Interviewer: What is the target?

Designer: A protein tyrosine/serine phosphatase from Bacteroidota, possibly one domain of a larger protein. The binder is a 69-residue minibinder.

Interviewer: The target sequence is: MKKFVLACALLVPYISFAQLADSSKRVVKMQGTVNFRDAGGYTTKDGKTVTWGKVYRSADVSKLTEQDLVTLEKRNIHTVIDFRGVKESAAAPDHLLPGTKYTLSPAGSDSLPGAGQIIQQIKEGGFLEKFYSNTTPLGERYRPLFRQLLELPEGEAIMYHCTGGRDRTGMATALFLYALGVPQETIEADYVASNVYLEPMNARMFKSFTTGTGLDEQTVRKAMELRPEYIRAMFAAIVTKYGSVENFFEKELGVGSKQLKQLKKKYTI

The starting binder is: GVKLSDLTDEELKKLKKLIKKEIDLQSDNFDFFDDDEDMEEFQEVMREAFEKEYEKSDSLEEYEKEFEE

Modelled complex:
């Protein structure tokens, strides 16, 4: 009886844990950035595996050291997409290998409630749900990513980033993994894993936020830590606006059924 | 409590530097603003909130210490 109970418990954590916890391959140790990780290794619904060593995600890379550049070279990362705003990127330009194909892919939008209401929205709840439910910027922001994923030369790798590598970058990764047929539970687990990879920095930031605003930490964390519901809200909003995620891919990203087959062939084994 | 209007120029400069440092920590880590105007508006709201919270403290030294605890 204990052996069967243990086996059942191991199977449930094993499914989610095994796909996330291959951290020896996933986490890329960097001196000048955080949250730098491989998007591969996940199991698709049809039993294939997302390729390692081709698609990476990260926080801000404006402060990469010379040793970090050696890491980019060893991993063949010569294509970089930056989701930051124009002024944000100009103030802290990426520090990359010479000859890197760099694309700035911002998408400004006024569809969020004004940032001036953030403290009230934190108290009321729903701030990040509104951010993630805003479909307006998604086509423009992620179309260059999907075009470059389709065009990526054999033997090359691509990375993309924003500031913290959690929201705009997390949405990019969720869309990419969805296109490959990765199960929703796994997509959500990868998305919230940024809470772990950012924890030391997040702990300091939340302490600063709560001290400076007088809001209690539990309220701020509930409003601003990543939760699976936020990435679900993005997918739900896409379905509401486009009828299906596949319609969104085709209409906004130029990724129809042919391109989806090409992505699966290119990024799964 | 203290009031901003009661600070010397040197004390006010120190307070503004501290608040800017702490708000930059937010801006450097949060990833959900779509453009620079939203970021600037966020920073202004936070500055006002931080200044209001400062006025509840007993001193600049106490206020600064609270960010480290």

Where do they meet?

Designer: Around the target's phosphate-binding motif, C162 to R168. Nearby lie a helical stretch from M201 to T213, hydrophobic residues such as I118, F127 and F131, and a charged edge at K87 and E88. Every structure and binding effect here comes from computation, with nothing measured. Each design is compared with the incumbent, the best so far.

Interviewer: Take N29V with E66Q. In the binder's first helix, N29 rests on target M201, while E66, in the third, makes a backbone hydrogen bond to target K207.

Designer: The pair is predicted to be helpful, giving a new incumbent. V29 stays against M201, and Q66 only grazes K207 and T211. Valine may suit a greasy methionine better than asparagine does, but neither substitution can be credited alone.

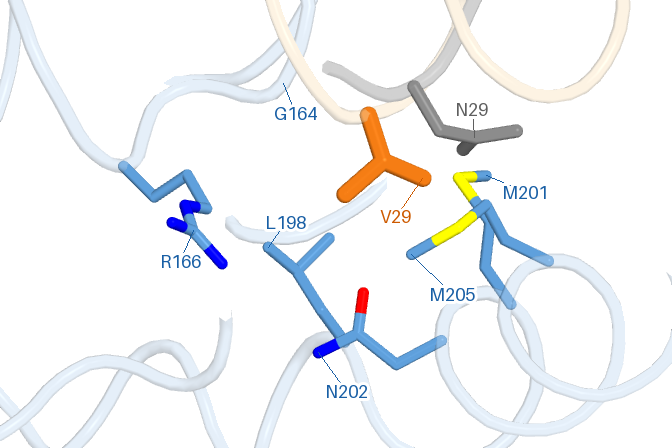
N29V near target M201 and M205, with the old side chain gray, the new one orange and target residues blue. Here and below, any dashes link polar atoms that lie close in one sampled model; the description keeps to bonds found in a majority of the models.

Interviewer: What about F30L? This phenylalanine in the binder's loop touches target R166, M205 and M224.

Designer: Predicted binding is unchanged, so the incumbent stands. L30 keeps both methionines and lets go of R166, suggesting that a smaller hydrophobic side chain suffices.

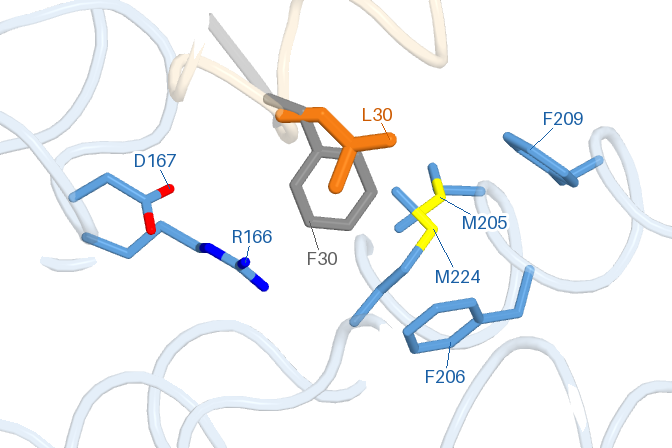
F30L among target R166, M205, F209 and M224.

Interviewer: And Q26I, where the first helix's glutamine lies against target M205 and F209?

Designer: That design is predicted to bind more tightly and becomes the incumbent. I26 retains those partners and adds S208. The patch is largely nonpolar, so isoleucine probably covers it without the cost of burying an amide.

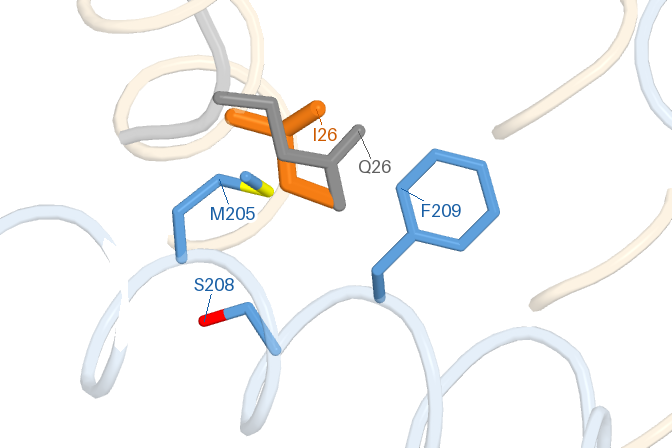
Q26I beside target M205, S208 and F209.

Interviewer: Consider D31H. The binder's D31 sits in the phosphate-binding motif, hydrogen bonding to its backbone and forming a salt bridge with target R168.

Designer: It is predicted to be harmless, but is not adopted. H31 gives up that network and leans on target E88. Aspartate resembles a phosphate mimic here, and the contacts don't explain why losing it is tolerated.

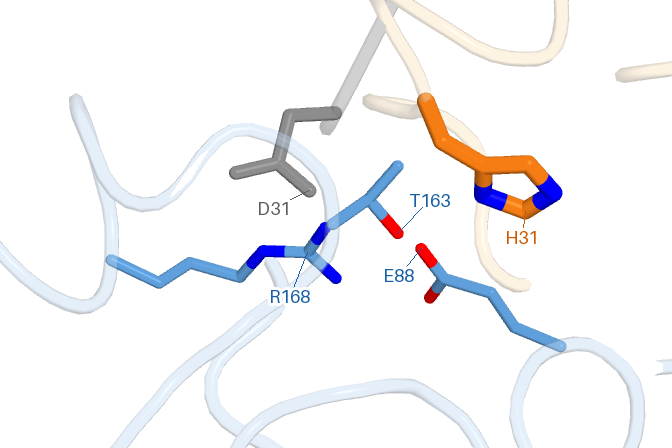
D31H near target E88, T163 and R168, with the old binder laid onto the new pose.

Interviewer: How do D28E, F32L and Q66N fare together? Binder D28 brushes target T163, F32 nestles among F127, L128, F131, D167 and M224, and Q66 now has a backbone hydrogen bond to K207.

Designer: Predicted binding is unchanged, and none is kept. E28 forms a backbone hydrogen bond with target G164, and N66 preserves the one to K207. L32 trades L128 and M224 for L112, so leucine may fill this hydrophobic pocket adequately.

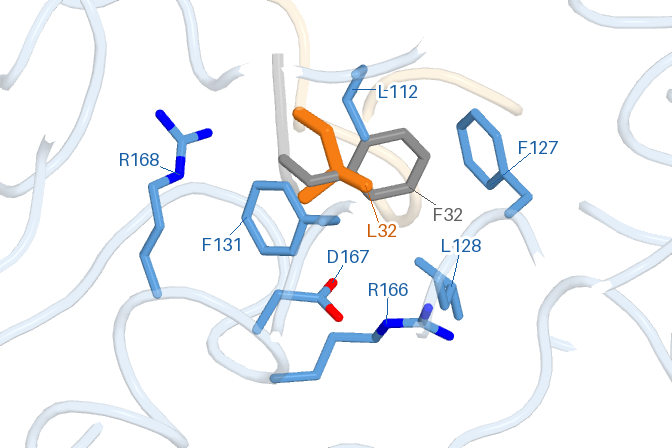
F32L near target L112, F127, L128 and F131.

Interviewer: Suppose D31S replaces the binder's aspartate, with its bonds to the motif's backbone and target R168.

Designer: This is predicted to be harmless, leaving the incumbent in place. S31 hydrogen bonds to target E88, T163 and R168. Since histidine is tolerated too, the negative charge seems dispensable in the model.

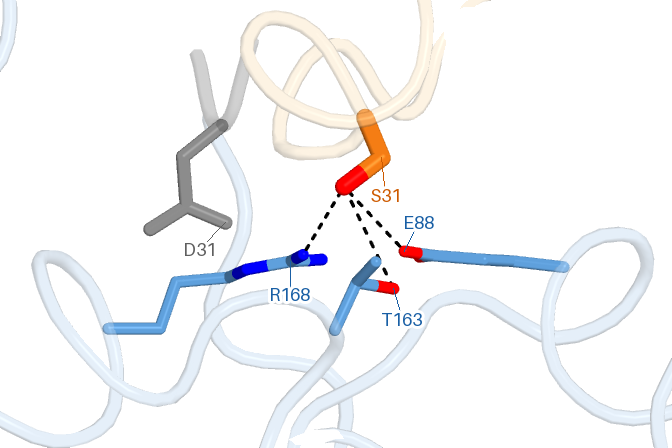
D31S near target E88, T163 and R168, with the old binder laid onto the new pose.

Interviewer: In the binder's second helix, what of D36L and E41R? D36 touches target K87, while E41 lies over A115 and G116 and hydrogen bonds to the latter's backbone.

Designer: Predicted binding is unchanged, and neither carries forward. L36 still meets K87, and R41 covers the same residues without the hydrogen bond. Apparently neither acid is essential.

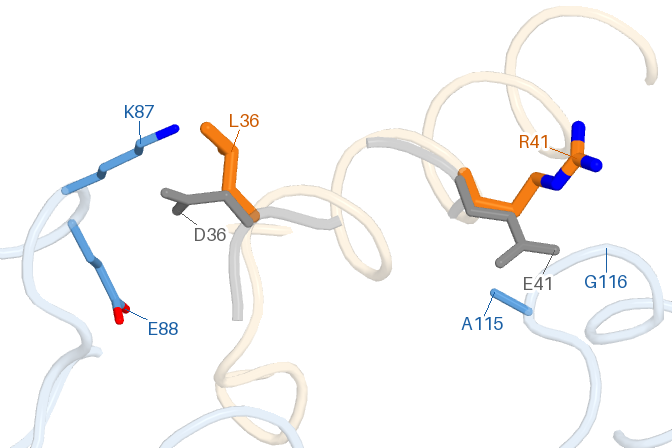
E41R and D36L with target K87, E88, A115 and G116.

Interviewer: Farther along that helix come F50D and E53K. F50 rests on target G212, with a hydrogen bond between their backbones, and E53 spans G212, T213 and G214.

Designer: Predicted binding is sharply reduced, so both are dropped. The model cannot place the binder reliably, leaving no contacts to interpret. Swapping an aromatic ring for a charge could disrupt the interface or the binder's fold, though reversing the charge at 53 may also matter.

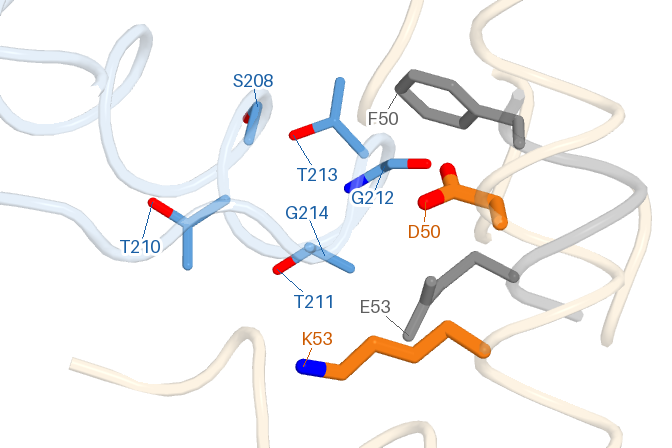
E53K and F50D near target G212, T213 and G214.

Interviewer: What happens with L25K and I26K? Binder L25 lies along target R204, and I26 covers M205, S208 and F209.

Designer: The design is predicted to bind far more weakly and is discarded. No dependable bound arrangement emerges. Plausibly one lysine is repelled by R204 while the other puts charge on a nonpolar patch, but their effects can't be separated.

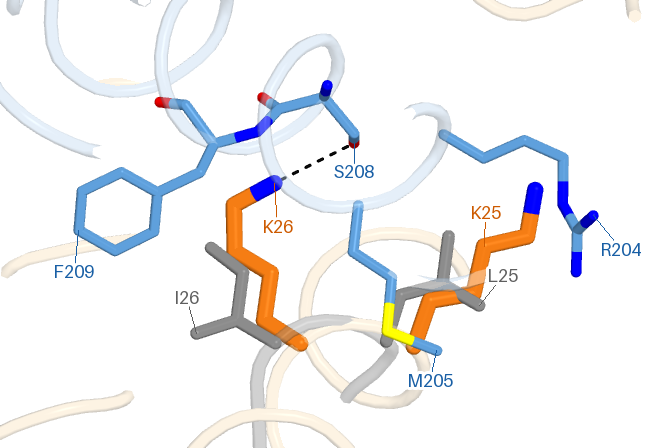
I26K and L25K beside target R204, M205, S208 and F209.

Interviewer: And Q66N alone, where the binder's glutamine has a backbone hydrogen bond to target K207?

Designer: Shortening it is predicted to be harmless, and the incumbent keeps Q66. The bond survives, as one might expect of a main-chain interaction.

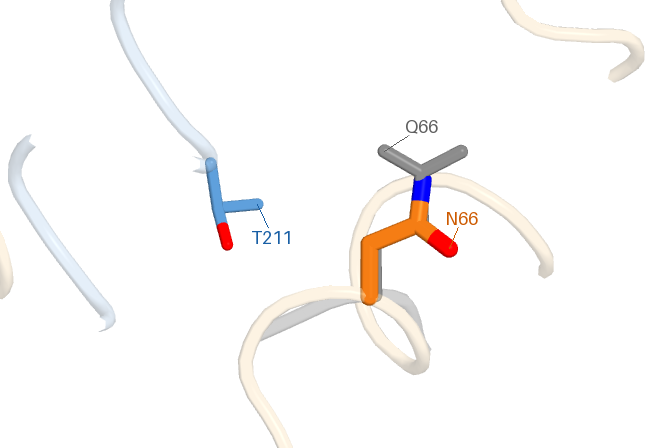
Q66N near target T211.

Interviewer: Take E22Q, L25Y and D34E. In the first helix, E22 forms a salt bridge with target R204 and hydrogen bonds to S208, while L25 touches R204. The binder's loop residue D34 meets A107 and pairs with R141 and R168.

Designer: The combination is predicted to be harmful and is set aside. Y25 stays on R204, but Q22 loses its salt bridge while remaining against S208. E34 leaves both arginines for target G108 and S109. Lost charge pairing is a likely cause, though the three changes are entangled.

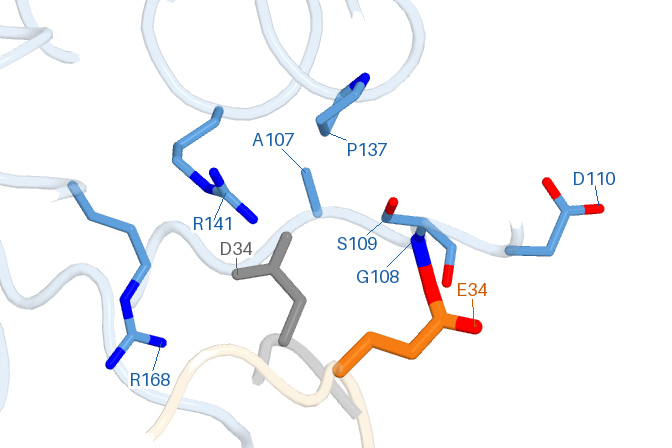
D34E near target G108, S109, R141 and R168.

Interviewer: What does E22I do by itself, at the binder glutamate that engages target R204 and S208?

Designer: Predicted binding is reduced, so E22 stays. Isoleucine makes only glancing contact with S208 and can supply neither the salt bridge nor the side-chain hydrogen bond. Together with the glutamine design, this suggests a preference for an acid opposite R204.

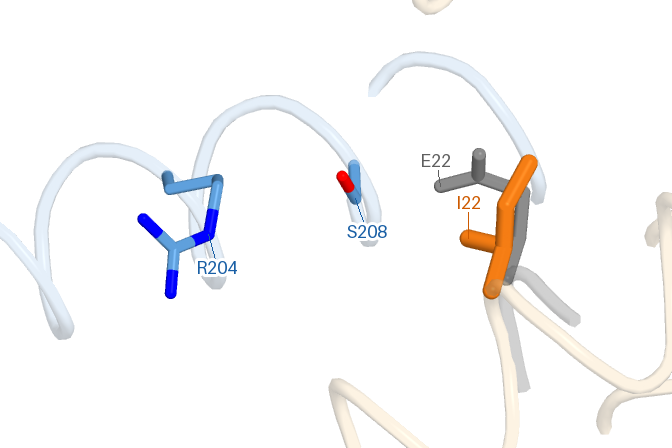
E22I beside target R204 and S208.

Interviewer: How about D34N, D36E and E40Q? Binder D34 pairs with target R141 and R168, D36 touches K87, and E40 forms a salt bridge with that lysine.

Designer: Predicted binding is unchanged, and the incumbent remains. N34 hydrogen bonds to target D110 instead. Q40 has no lasting contact, but E36 takes over the bridge to K87, perhaps compensating. D34's salt bridges appear replaceable, which weakens them as an explanation for the earlier decline.

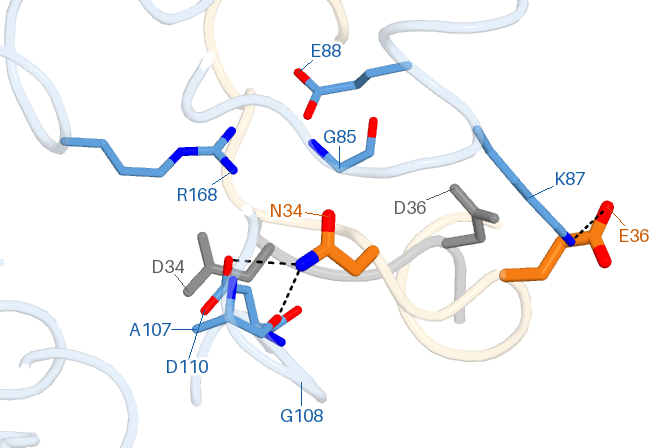
D34N and D36E near target K87, D110 and R168.

Interviewer: What about F30L on the present incumbent, where binder F30 touches target M205, F209 and M224?

Designer: This time it is predicted to be helpful, and it is carried forward. L30 keeps those partners, and binder D31 gains a backbone hydrogen bond to target D167. The earlier, neutral comparison had glutamine at 26, so leucine may fit better beside I26, although the contacts don't establish that.

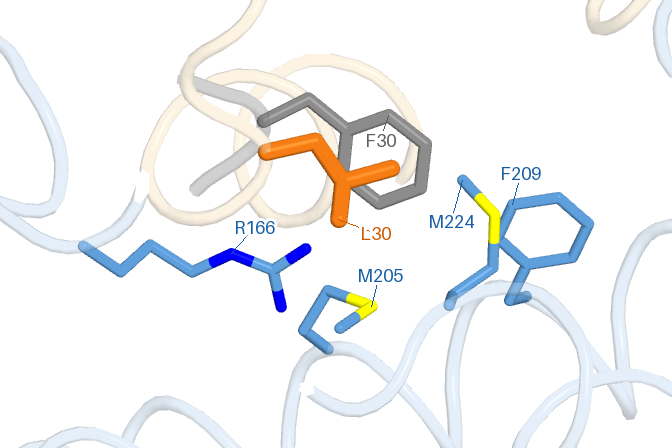
F30L with target R166, M205, F209 and M224.

Interviewer: Consider F42I, in the binder's second helix, where the ring lies against target I118.

Designer: Predicted binding is greatly reduced, and F42 is retained. I42 touches target A115 and I118, but binder L30 loses M205 and D31 loses its backbone bond to D167. The ring may brace the neighboring loop in a way that a shorter, branched side chain cannot.

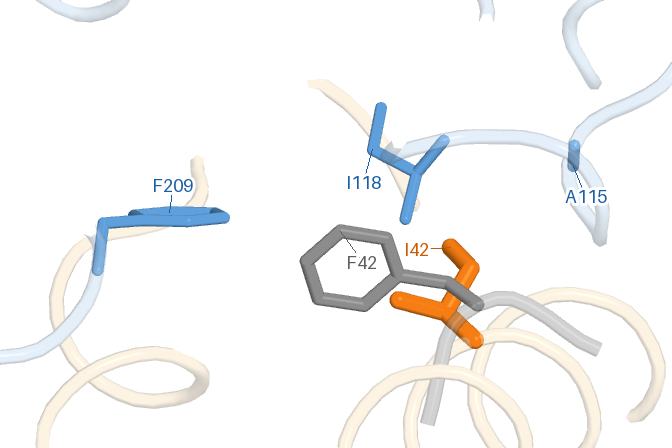
F42I near target A115, I118 and F209.

Interviewer: And V29A, F32T and D35M? Binder V29 touches target M201 and M205, F32 fills the pocket of L112, F127, L128, F131, D167 and M224, and D35 skims S109 and S111.

Designer: That design is predicted to bind more weakly and is not kept. A29 holds only M205, T32 only L128 and F131, and M35 just brushes A115. Smaller side chains at 29 and 32 probably leave hydrophobic surface uncovered, though no single substitution is isolated.

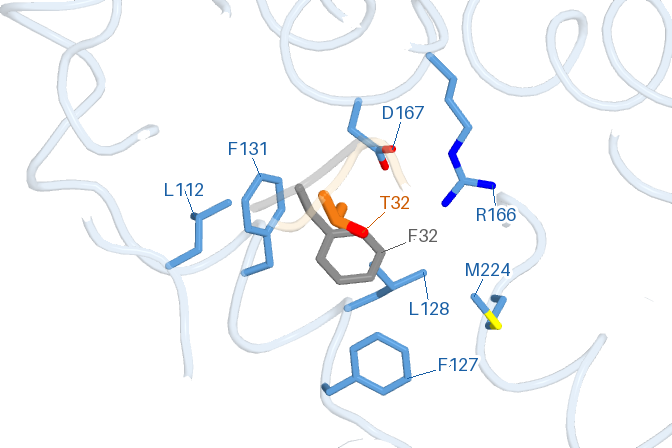
F32T near target L112, F127, L128, F131 and M224.

Interviewer: What of S27M, E41V and M46L? Binder S27 grazes target T163, E41 lies over A115 and G116 with a hydrogen bond to the latter's backbone, and M46 touches F209 and T213.

Designer: Predicted binding is improved, and all three enter the incumbent. M27 remains marginal, V41 sits on A115, and L46 on F209. Binder F42 now also reaches target F127. The second helix may seat better on this nonpolar surface, but the gain belongs to the set.

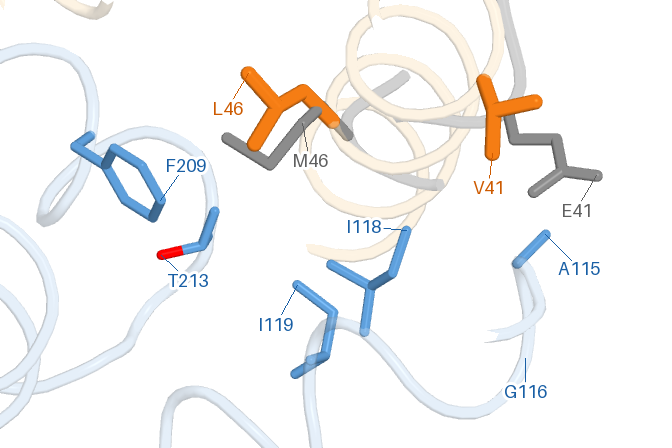
E41V and M46L near target A115, G116, F209 and T213.

Interviewer: Which design is best overall?

Designer: That one, carrying Q26I, S27M, N29V, F30L, E41V, M46L and E66Q. It is predicted to bind much more tightly than the start, with a confidently modelled interface.

Its sequence is: GVKLSDLTDEELKKLKKLIKKEIDLIMDVLDFFDDDEDMEVFQEVLREAFEKEYEKSDSLEEYEKQFEE

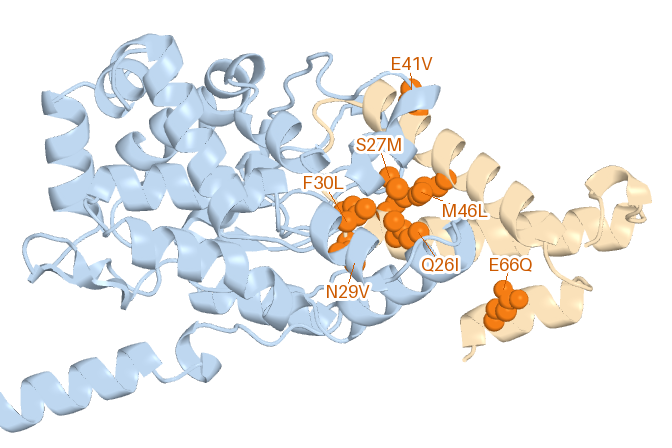
The final complex, target pale blue and binder pale orange, with side chains that differ from the start as orange spheres.

Interviewer: So what does this target want from a binder?

Designer: The predictions favor hydrophobic coverage around target M201, M205, F209 and M224, with isoleucine at binder position 26 and, alongside it, leucine at 30. Valine at 29 and 41 and leucine at 46 fit that pattern, though each arrives with other substitutions. They also favor an acid at 22 facing target R204, phenylalanine at 42 against I118, and probably a sizable hydrophobe at 32 for the F127 and F131 pocket.

Binder D31 tolerates histidine or serine despite its many bonds, and the acids at 34, 36 and 40 look adaptable. The predictions argue against removing E22's charge, trading F42 for isoleucine, shrinking 29 and 32 together, placing lysines at 25 and 26, or combining aspartate at 50 with lysine at 53.